The binder covers a patch of strands and loops on a DUF6968 domain-containing protein from Myxococcia, a surface where arginines sit among small and nonpolar side chains. Every structure and binding outcome here is computed rather than measured.

Target sequence: MKGAIASVEIFVAEAGTTEGQRRRLTLTVTAPDRADDGGGWMCRVALADLHRPTAVTGLDSVSALGAAIAQARAWLDALDAQGATLFRDRKGESRFQLE

Starting antibody Fv: VH: EVQLVESGGGLIQPGGSLRLSCAASGLTLSSNDMSWVRQAPGKGLEWVSVIDDGGSTYYADSVKGRFTISRDNSKNTLYLQMNSLRAEDTAVYYCAREASPLKSWGQGTLVTVSS VL: DIQMTQSPSSLSASVGDRVTITCQASQDGLVGPNWYQQKPGKAPKLLIYDADDLETGVPSRFSGSGSGTDFTFTISSLQPEDIATYYCQQSDWDTVTFGQGTRLEIK

A model of the two together, with the target as the first chain:
């Protein structure tokens, strides 16, 4: 049950922070795998250092992966709703959006 | 400023029960994952349990079935109910915010299990 | 479960020395390891998260590196206040695992 299949570094400037204090977050998603009990599929997603690894499930591997991406999007949307700005780089030269 | 303050430790006989508390200020427990980590005297850190913001709980194998993590959101307080205590449960118990790293640690409370 | 093997278990070094501590995970983790400092009688303090990112307020002499299963923590120039025990740690969705710790003394 291993191996990230996707990851991206995201640099966040929270509302009211000064220039140059962007913090790195790392979004990581694993390959879906059969659940240990043989029922359904599990996928793990994490957003270090805000959200610990979370297991999500689906009836098939595509659904489990979709649930993991939905969880990641919910986390990033919550940051945006709090006034944070997301960037692809620590210097803040390129905005980040999970499409 | 986040502050976490553990309490409820003490001396207890094997087979006894004890409930630890972790009072939080500067963070909302219902919006954060929280862990208990223990450290036996002279030994390393050992994770005990986590409760996530949705209420799911996970435990180290050494404490499964004996310990229960819970929280009271109205008091912003985390708990660890410890039953069927054994000598090997003797440790300082810390609470911490679980955010992939363990951030914002309390000062710890000592539990001694001895006859 | 992920096992974290940390080495050395203890070491002694002089002020100004470069200190290196290693941590090996039994398998690839979802998130890179975190590194903690614990001074005698105190709670652990996070220094480095996600293998190599420095926590706010932590001096730049501390660093981390590595990938996969092999990770390194470095103090570039040891200071007297760095006497402590250092731990690596990784999380999965249902477990959290610490290394055994490295006790650092200044000779």
């Amino acid at each position: 049950m291993k191996g990230a299949i996707a990851s991206v570094e995201i640099f966040v400037a929270e509302a009211g922070t000064t220039e140059g204090q962007r913090r790195r977050l790392t979004l990581t998603v694993t390959a879906p795998d059969r659940a240990d009990d043989g029922g359904g599929w599990m996928c793990r997603v994490a957003l270090a250092d805000l959200h610990r690894p979370t297991a999500v499930t689906g009836l098939d591997s595509v659904s489990a992966l979709g649930a993991a991406i939905a969880q990641a999007r919910a986390w990033l949307d919550a940051l945006d709703a709090q006034g944070a700005t997301l960037f692809r780089d620590r210097k803040g030269e390129s905005r980040f959006q999970l499409e | 400023e986040v502050q976490l303050v553990e309490s409820g430790g003490g001396l207890i006989q094997p087979g006894g029960s004890l409930r630890l508390s972790c009072a939080a200020s500067g963070l909302t427990l219902s919006s954060n994952d929280m862990s208990w980590v223990r450290q036996a005297p002279g030994k390393g850190l050992e994770w005990v349990s986590v409760i996530d913001d949705g209420g799911s709980t996970y435990y180290a194998d050494s404490v499964k079935g004996r310990f229960t993590i819970s929280r009271d959101n109205s008091k912003n307080t985390l708990y660890l109910q410890m039953n069927s205590l054994r000598a090997e449960d003797t440790a300082v118990y810390y609470c911490a915010r679980e955010a992939s790293p363990l951030k914002s640690w309390g000062q710890g409370t000592l539990v001694t299990v001895s006859s | 479960d992920i096992q974290m093997t940390q080495s050395p278990s203890s070491l002694s070094a002089s002020v100004g020395d470069r200190v290196t501590i290693t941590c090996q995970a039994s398998q690839d983790g979802l998130v890179g390891p975190n590194w903690y400092q614990q001074k005698p009688g105190k709670a652990p303090k996070l220094l480095i998260y996600d293998a190599d990112d420095l926590e706010t307020g932590v001096p730049s002499r501390f660093s981390g590196s590595g990938s996969g299963t092999d990770f390194t923590f470095t103090i570039s120039s040891l200071q007297p206040e760095d006497i402590a025990t250092y731990y690596c740690q990784q999380s999965d969705w249902d477990t959290v695992t610490f290394g055994q710790g490295t006790r650092l003394e200044i000779k």

H: and L: mark the antibody's heavy and light chains, each numbered sequentially, and residues without a prefix belong to the target. Each design is built on and compared with the template, the best version so far.

## Design 1

Is H:Y58→L + H:P101→I predicted to undermine what the template does well?

Result: Yes, severely. Position H:58 in CDR-H2 still only grazes R52, and H:101 in CDR-H3 still rests against D49. Elsewhere, H:D52 gains a salt bridge to R52, but H:D33 and H:E98 leave that arginine and L:Y49 loses its hydrogen bond to the R24 backbone. Removing proline may loosen the loop, though neither change is tested alone.

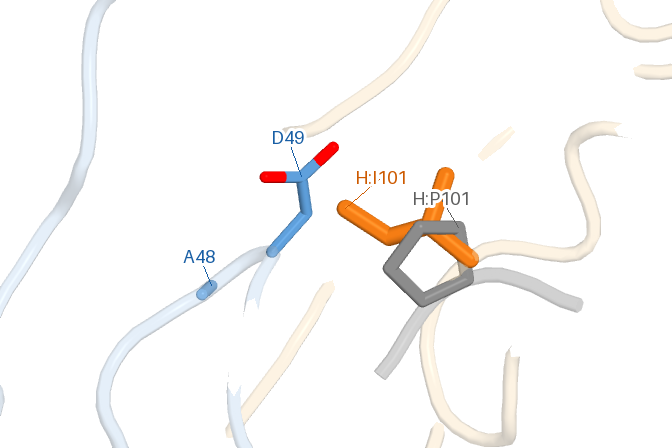
H:P101→I near A48 and D49, with the old side chain gray, the new one orange and target residues blue. The close-ups each come from a single predicted structure, whose polar contacts are dashed; the discussion ignores those that don't recur across predictions.

## Design 2

Is the H:S100→D + L:S91→D variant predicted to be a tighter or a looser binder?

Result: Neither; it roughly matches the template. In CDR-H3, H:D100 trades serine's contact with A48 for packing on R52 and P53 and a backbone hydrogen bond to D49. Position L:91 in CDR-L3 stays against P53. Acids plausibly suit the neighborhood of R52, but the added contacts bring no net gain.

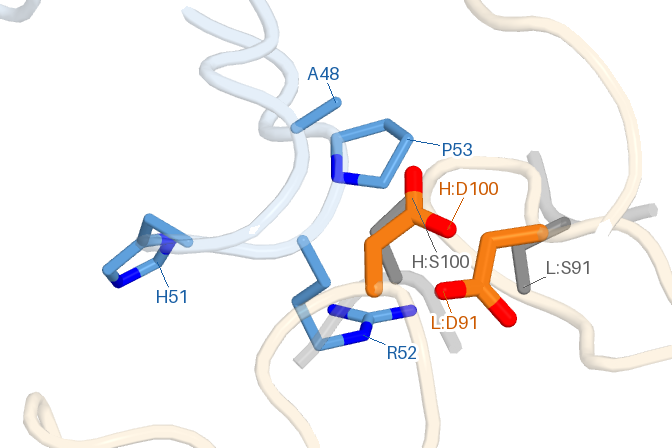
H:S100→D + L:S91→D with A48, H51, R52 and P53.

## Design 3

Does L:L30→Q improve predicted binding?

Result: It appears not; binding worsens sharply. The CDR-L1 leucine lies across T28, T30, R44, A46 and P53, whereas glutamine merely brushes K2. A polar amide seems a poor substitute on this largely nonpolar surface.

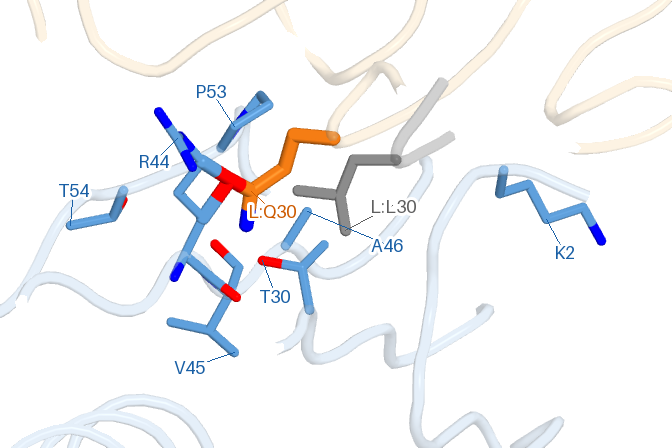
L:L30→Q with K2, T30, R44, A46 and P53.

## Design 4

Is the H:D33→L + L:D92→E variant expected to bind more tightly than the template?

Result: No, far less tightly. In the template, H:D33 in CDR-H1 lies against R52, and L:D92 in CDR-L3 forms a salt bridge with R44. The variant has no reliable modelled placement, so its contacts are unknown. Either removing one acid or lengthening the other could be responsible.

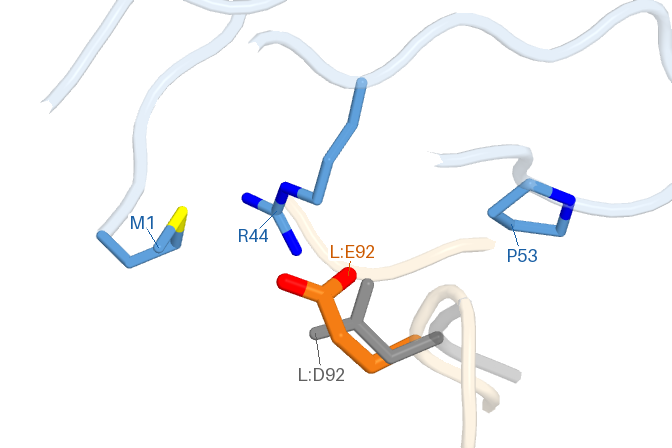
L:D92→E, overlaid on the template's pose, with M1, R44 and P53.

## Design 5

Does L:W93→E undermine the template's predicted hold on the target?

Result: Yes, it does. The CDR-L3 tryptophan covers M42, R44, T54 and A55. Glutamate keeps the backbone hydrogen bond to R52, touches P53 and pairs with R44, but gives up M42, T54 and A55, while L:D92 loses its own bridge to R44. Broad ring packing appears to be worth more here than a relocated salt bridge.

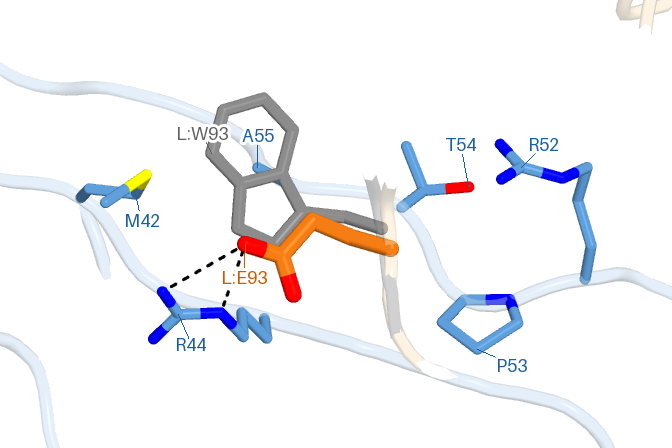
L:W93→E with M42, R44, R52, P53, T54 and A55.

## Design 6

Does H:E98→N + L:L30→Y make for tighter or looser modelled binding?

Result: Looser. In CDR-H3, H:N98 barely reaches R52, which the glutamate packed against, and L:Y30 retains only A46 and P53 from leucine's footprint. The binder shifts, and L:D94 replaces L:D92 as the partner of R44. The lost charge, the bulky ring or both may be to blame.

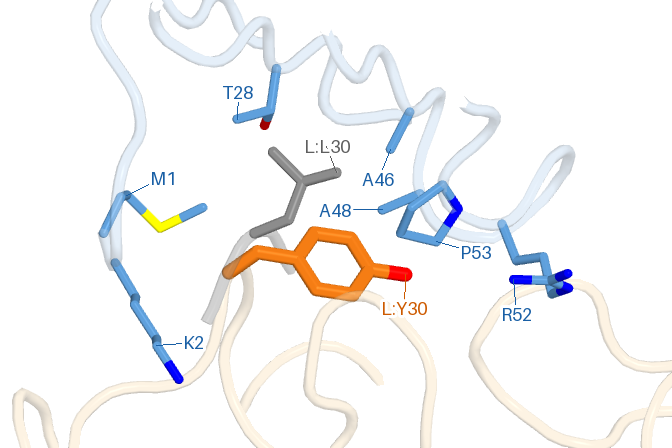
L:L30→Y with T28, A46, A48, R52 and P53.

## Design 7

Is the binder improved, in the prediction, by H:D33→F + H:V50→A?

Result: It appears not; it fares far worse. Both H:D33 and H:V50, in CDR-H2, pack against R52 in the template, and the variant yields no trustworthy pose. Replacing the acid with a ring while shrinking its neighbor may spoil the arginine's seat.

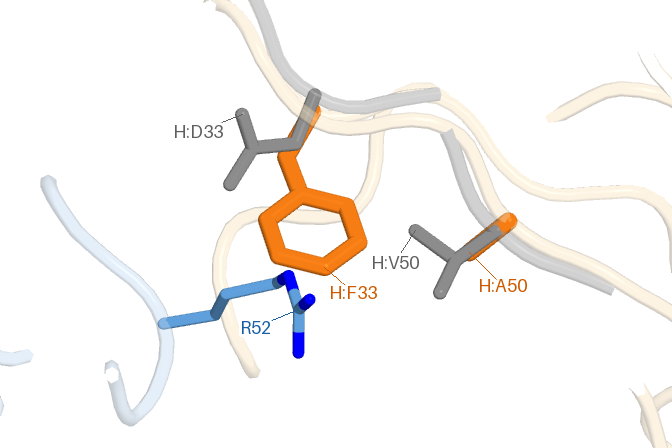
H:D33→F + H:V50→A, overlaid on the template's pose, with R52.

## Design 8

Does the H:A99→T + H:S100→F variant have higher predicted affinity than the template?

Result: No, about the same. H:T99 keeps alanine's contact with L50 and adds hydrogen bonds to the backbone of D49, L50 and H51. H:F100 extends from serine's A48 contact to D49 and P53. CDR-H3 has room for this pair, but the contacts do not explain why nothing is gained.

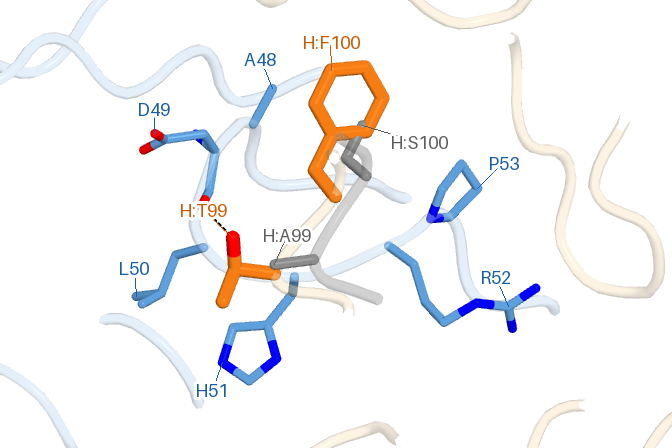
H:A99→T + H:S100→F with A48, D49, L50, H51 and P53.

## Design 9

Is H:V50→T expected to weaken the template's grip?

Result: No, it keeps pace. Threonine packs against R52 as valine does. Their similar branched shapes probably make the hydroxyl easy to accommodate.

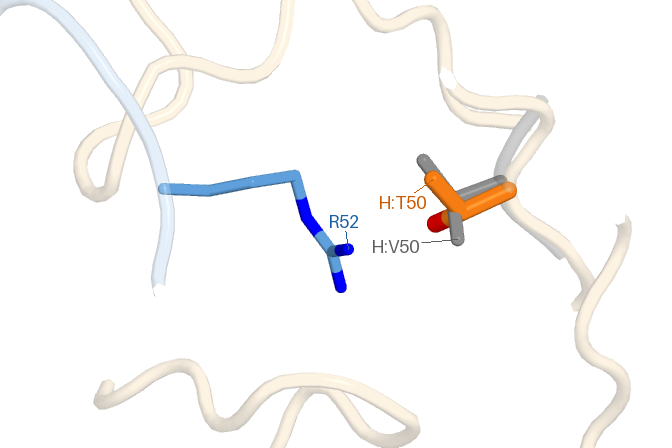
H:V50→T beside R52.

## Design 10

Relative to the template, is L:S91→R predicted to bind more tightly or more loosely?

Result: Much more loosely. Serine sits against P53; arginine keeps that contact but also brings its positive charge up against R52. Meanwhile L:L30 and L:D92 lose hold of R44. Repulsion and crowding are the likely causes.

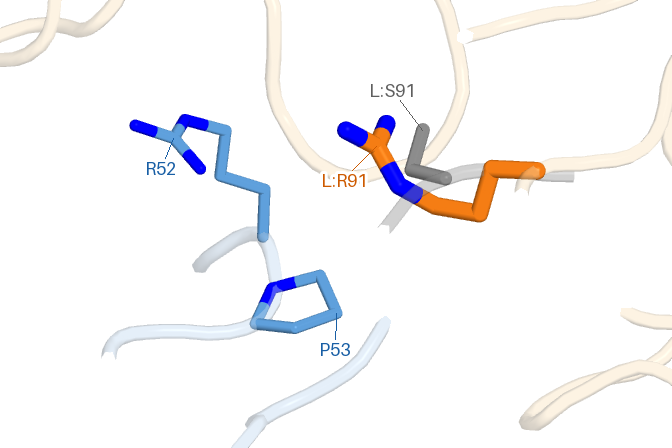
L:S91→R with R52 and P53.

## Design 11

Does H:D53→I improve the binder's computed affinity?

Result: It appears so, and this becomes the template. The CDR-H2 aspartate makes no steady contact, and isoleucine only skims H51. However, H:D33 gains a hydrogen bond to the R52 backbone, and H:A99 gains backbone bonds to D49 and L50. The benefit may be indirect, through better seating of neighboring loops, although those H:A99 bonds also appear in designs 2 and 5 without improvement.

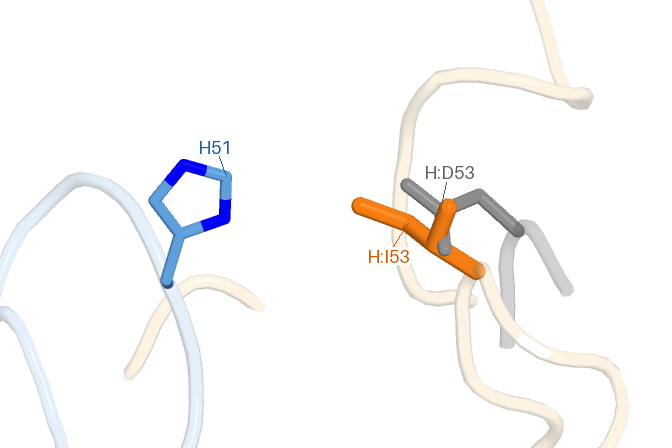
H:D53→I beside H51.

## Design 12

Is the H:S100→I + L:S91→I variant predicted to bind more tightly than the template?

Result: No, far less tightly. In the template, H:S100 bonds to D49 backbone to backbone, and L:S91 touches P53. No dependable pose emerges for the variant. Two branched, nonpolar side chains may fit badly against this target loop, but their effects cannot be separated.

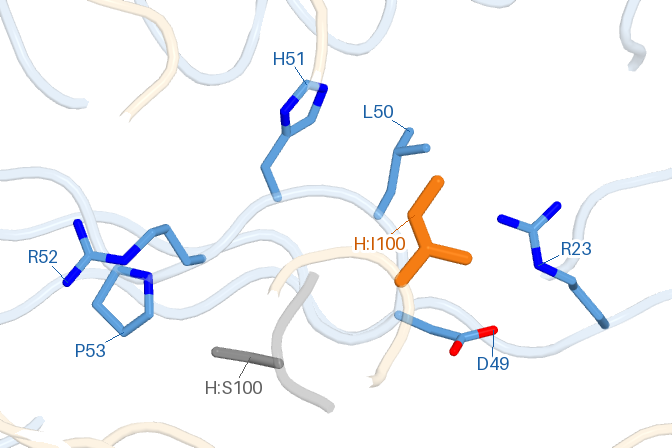
H:S100→I, overlaid on the template's pose, with D49, L50, H51, R52 and P53.

## Design 13

Does H:S100→K undermine the template's modelled binding?

Result: Yes, badly. The serine has its backbone bond to D49, whereas the lysine variant cannot be placed with confidence. Since aspartate and phenylalanine are tolerated here in paired changes to the earlier template, positive charge near R52 is a likelier problem than size alone.

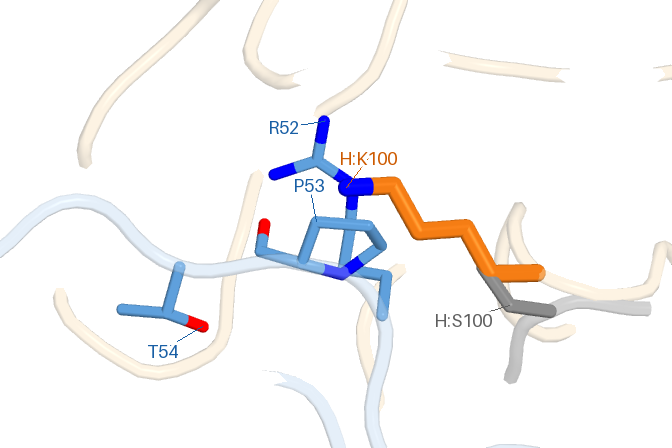
H:S100→K, overlaid on the template's pose, with R52, P53 and T54.

## Design 14

Is H:D33→E + L:D53→A expected to tighten or loosen binding?

Result: Loosen it. H:E33 still packs on R52, but its hydrogen bond moves from that residue's backbone to H51, and H:A99 and H:S100 lose their backbone bonds to D49. In CDR-L2, L:A53 barely meets R24, giving up aspartate's salt bridges to R24 and R90. Either the longer acid or the shortened side chain could account for the decline.

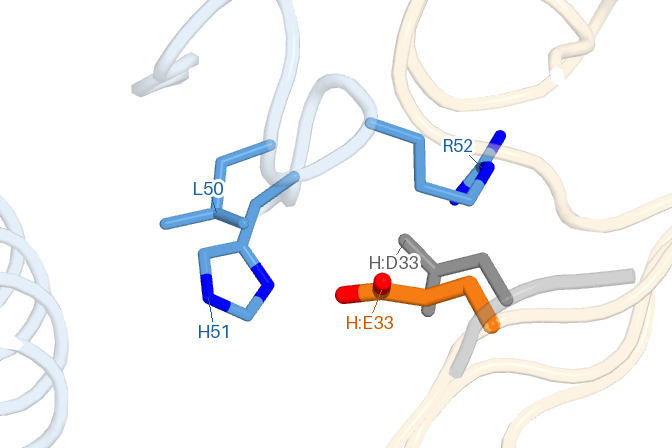
H:D33→E with L50, H51 and R52.

## Design 15

Is predicted binding improved by L:D53→Q + L:W93→F?

Result: It appears so, and both changes are kept. L:Q53 gives up two salt bridges but still packs on R24 and hydrogen-bonds to R90. L:F93 preserves tryptophan's contacts with M42, R44, P53 and A55 and its backbone bond to R52, and adds T54. L:V31 and L:D50 settle against A48 and H:S100 against R52, while H:D33 loses its hydrogen bond. The smaller ring may allow closer seating, but the credit belongs to the pair.

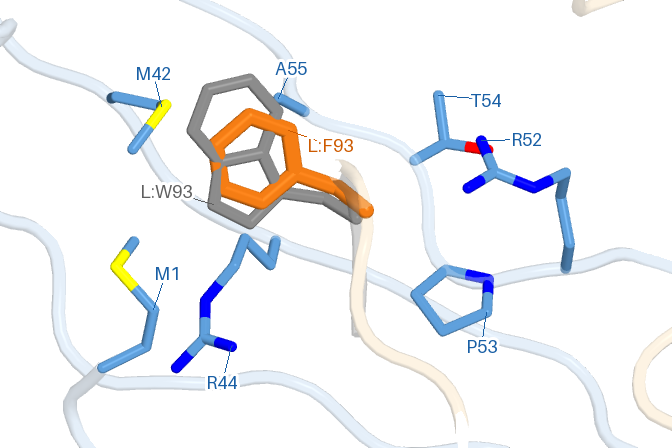
L:W93→F with M42, R44, R52, P53, T54 and A55.

## What the target wants

The best design carries H:D53→I + L:D53→Q + L:W93→F. It is predicted to bind far better than the start, with a confidently modelled interface.

Final sequence: VH: EVQLVESGGGLIQPGGSLRLSCAASGLTLSSNDMSWVRQAPGKGLEWVSVIDIGGSTYYADSVKGRFTISRDNSKNTLYLQMNSLRAEDTAVYYCAREASPLKSWGQGTLVTVSS VL: DIQMTQSPSSLSASVGDRVTITCQASQDGLVGPNWYQQKPGKAPKLLIYDADQLETGVPSRFSGSGSGTDFTFTISSLQPEDIATYYCQQSDFDTVTFGQGTRLEIK

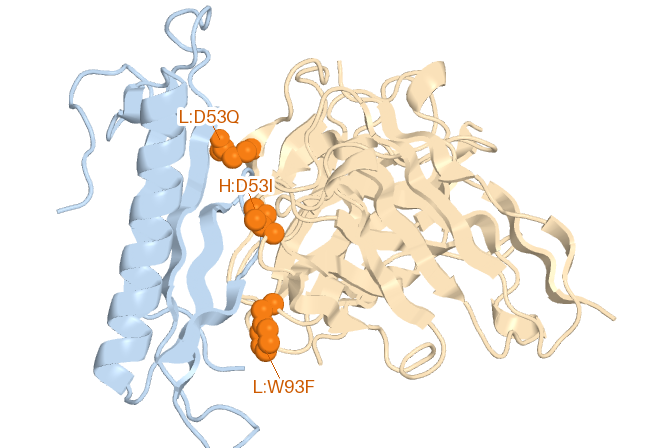
The final complex, with the target pale blue, the binder pale orange and side chains that differ from the start as orange spheres.

The predictions favor leucine at L:30 across T28, T30 and P53, and an aromatic ring at L:93 over M42, R44 and P53 through A55. Around R52, they favor keeping H:D33 and H:E98, though both are changed only in pairs, with valine or threonine at H:50 and isoleucine rather than aspartate at nearby H:53.

The best model also pairs L:D92 with R44, L:D50 and L:D52 with R24, and H:K103 with D49, while the CDR-H3 backbone bonds to D49 and L50. Position L:53 can do without a charge, at least as glutamine alongside L:F93.

The predictions disfavor positive charge at L:91 or H:100, where serine serves well, as well as glutamine at L:30 and trading the L:93 ring for an acid. Extra contacts alone do not ensure better predicted binding.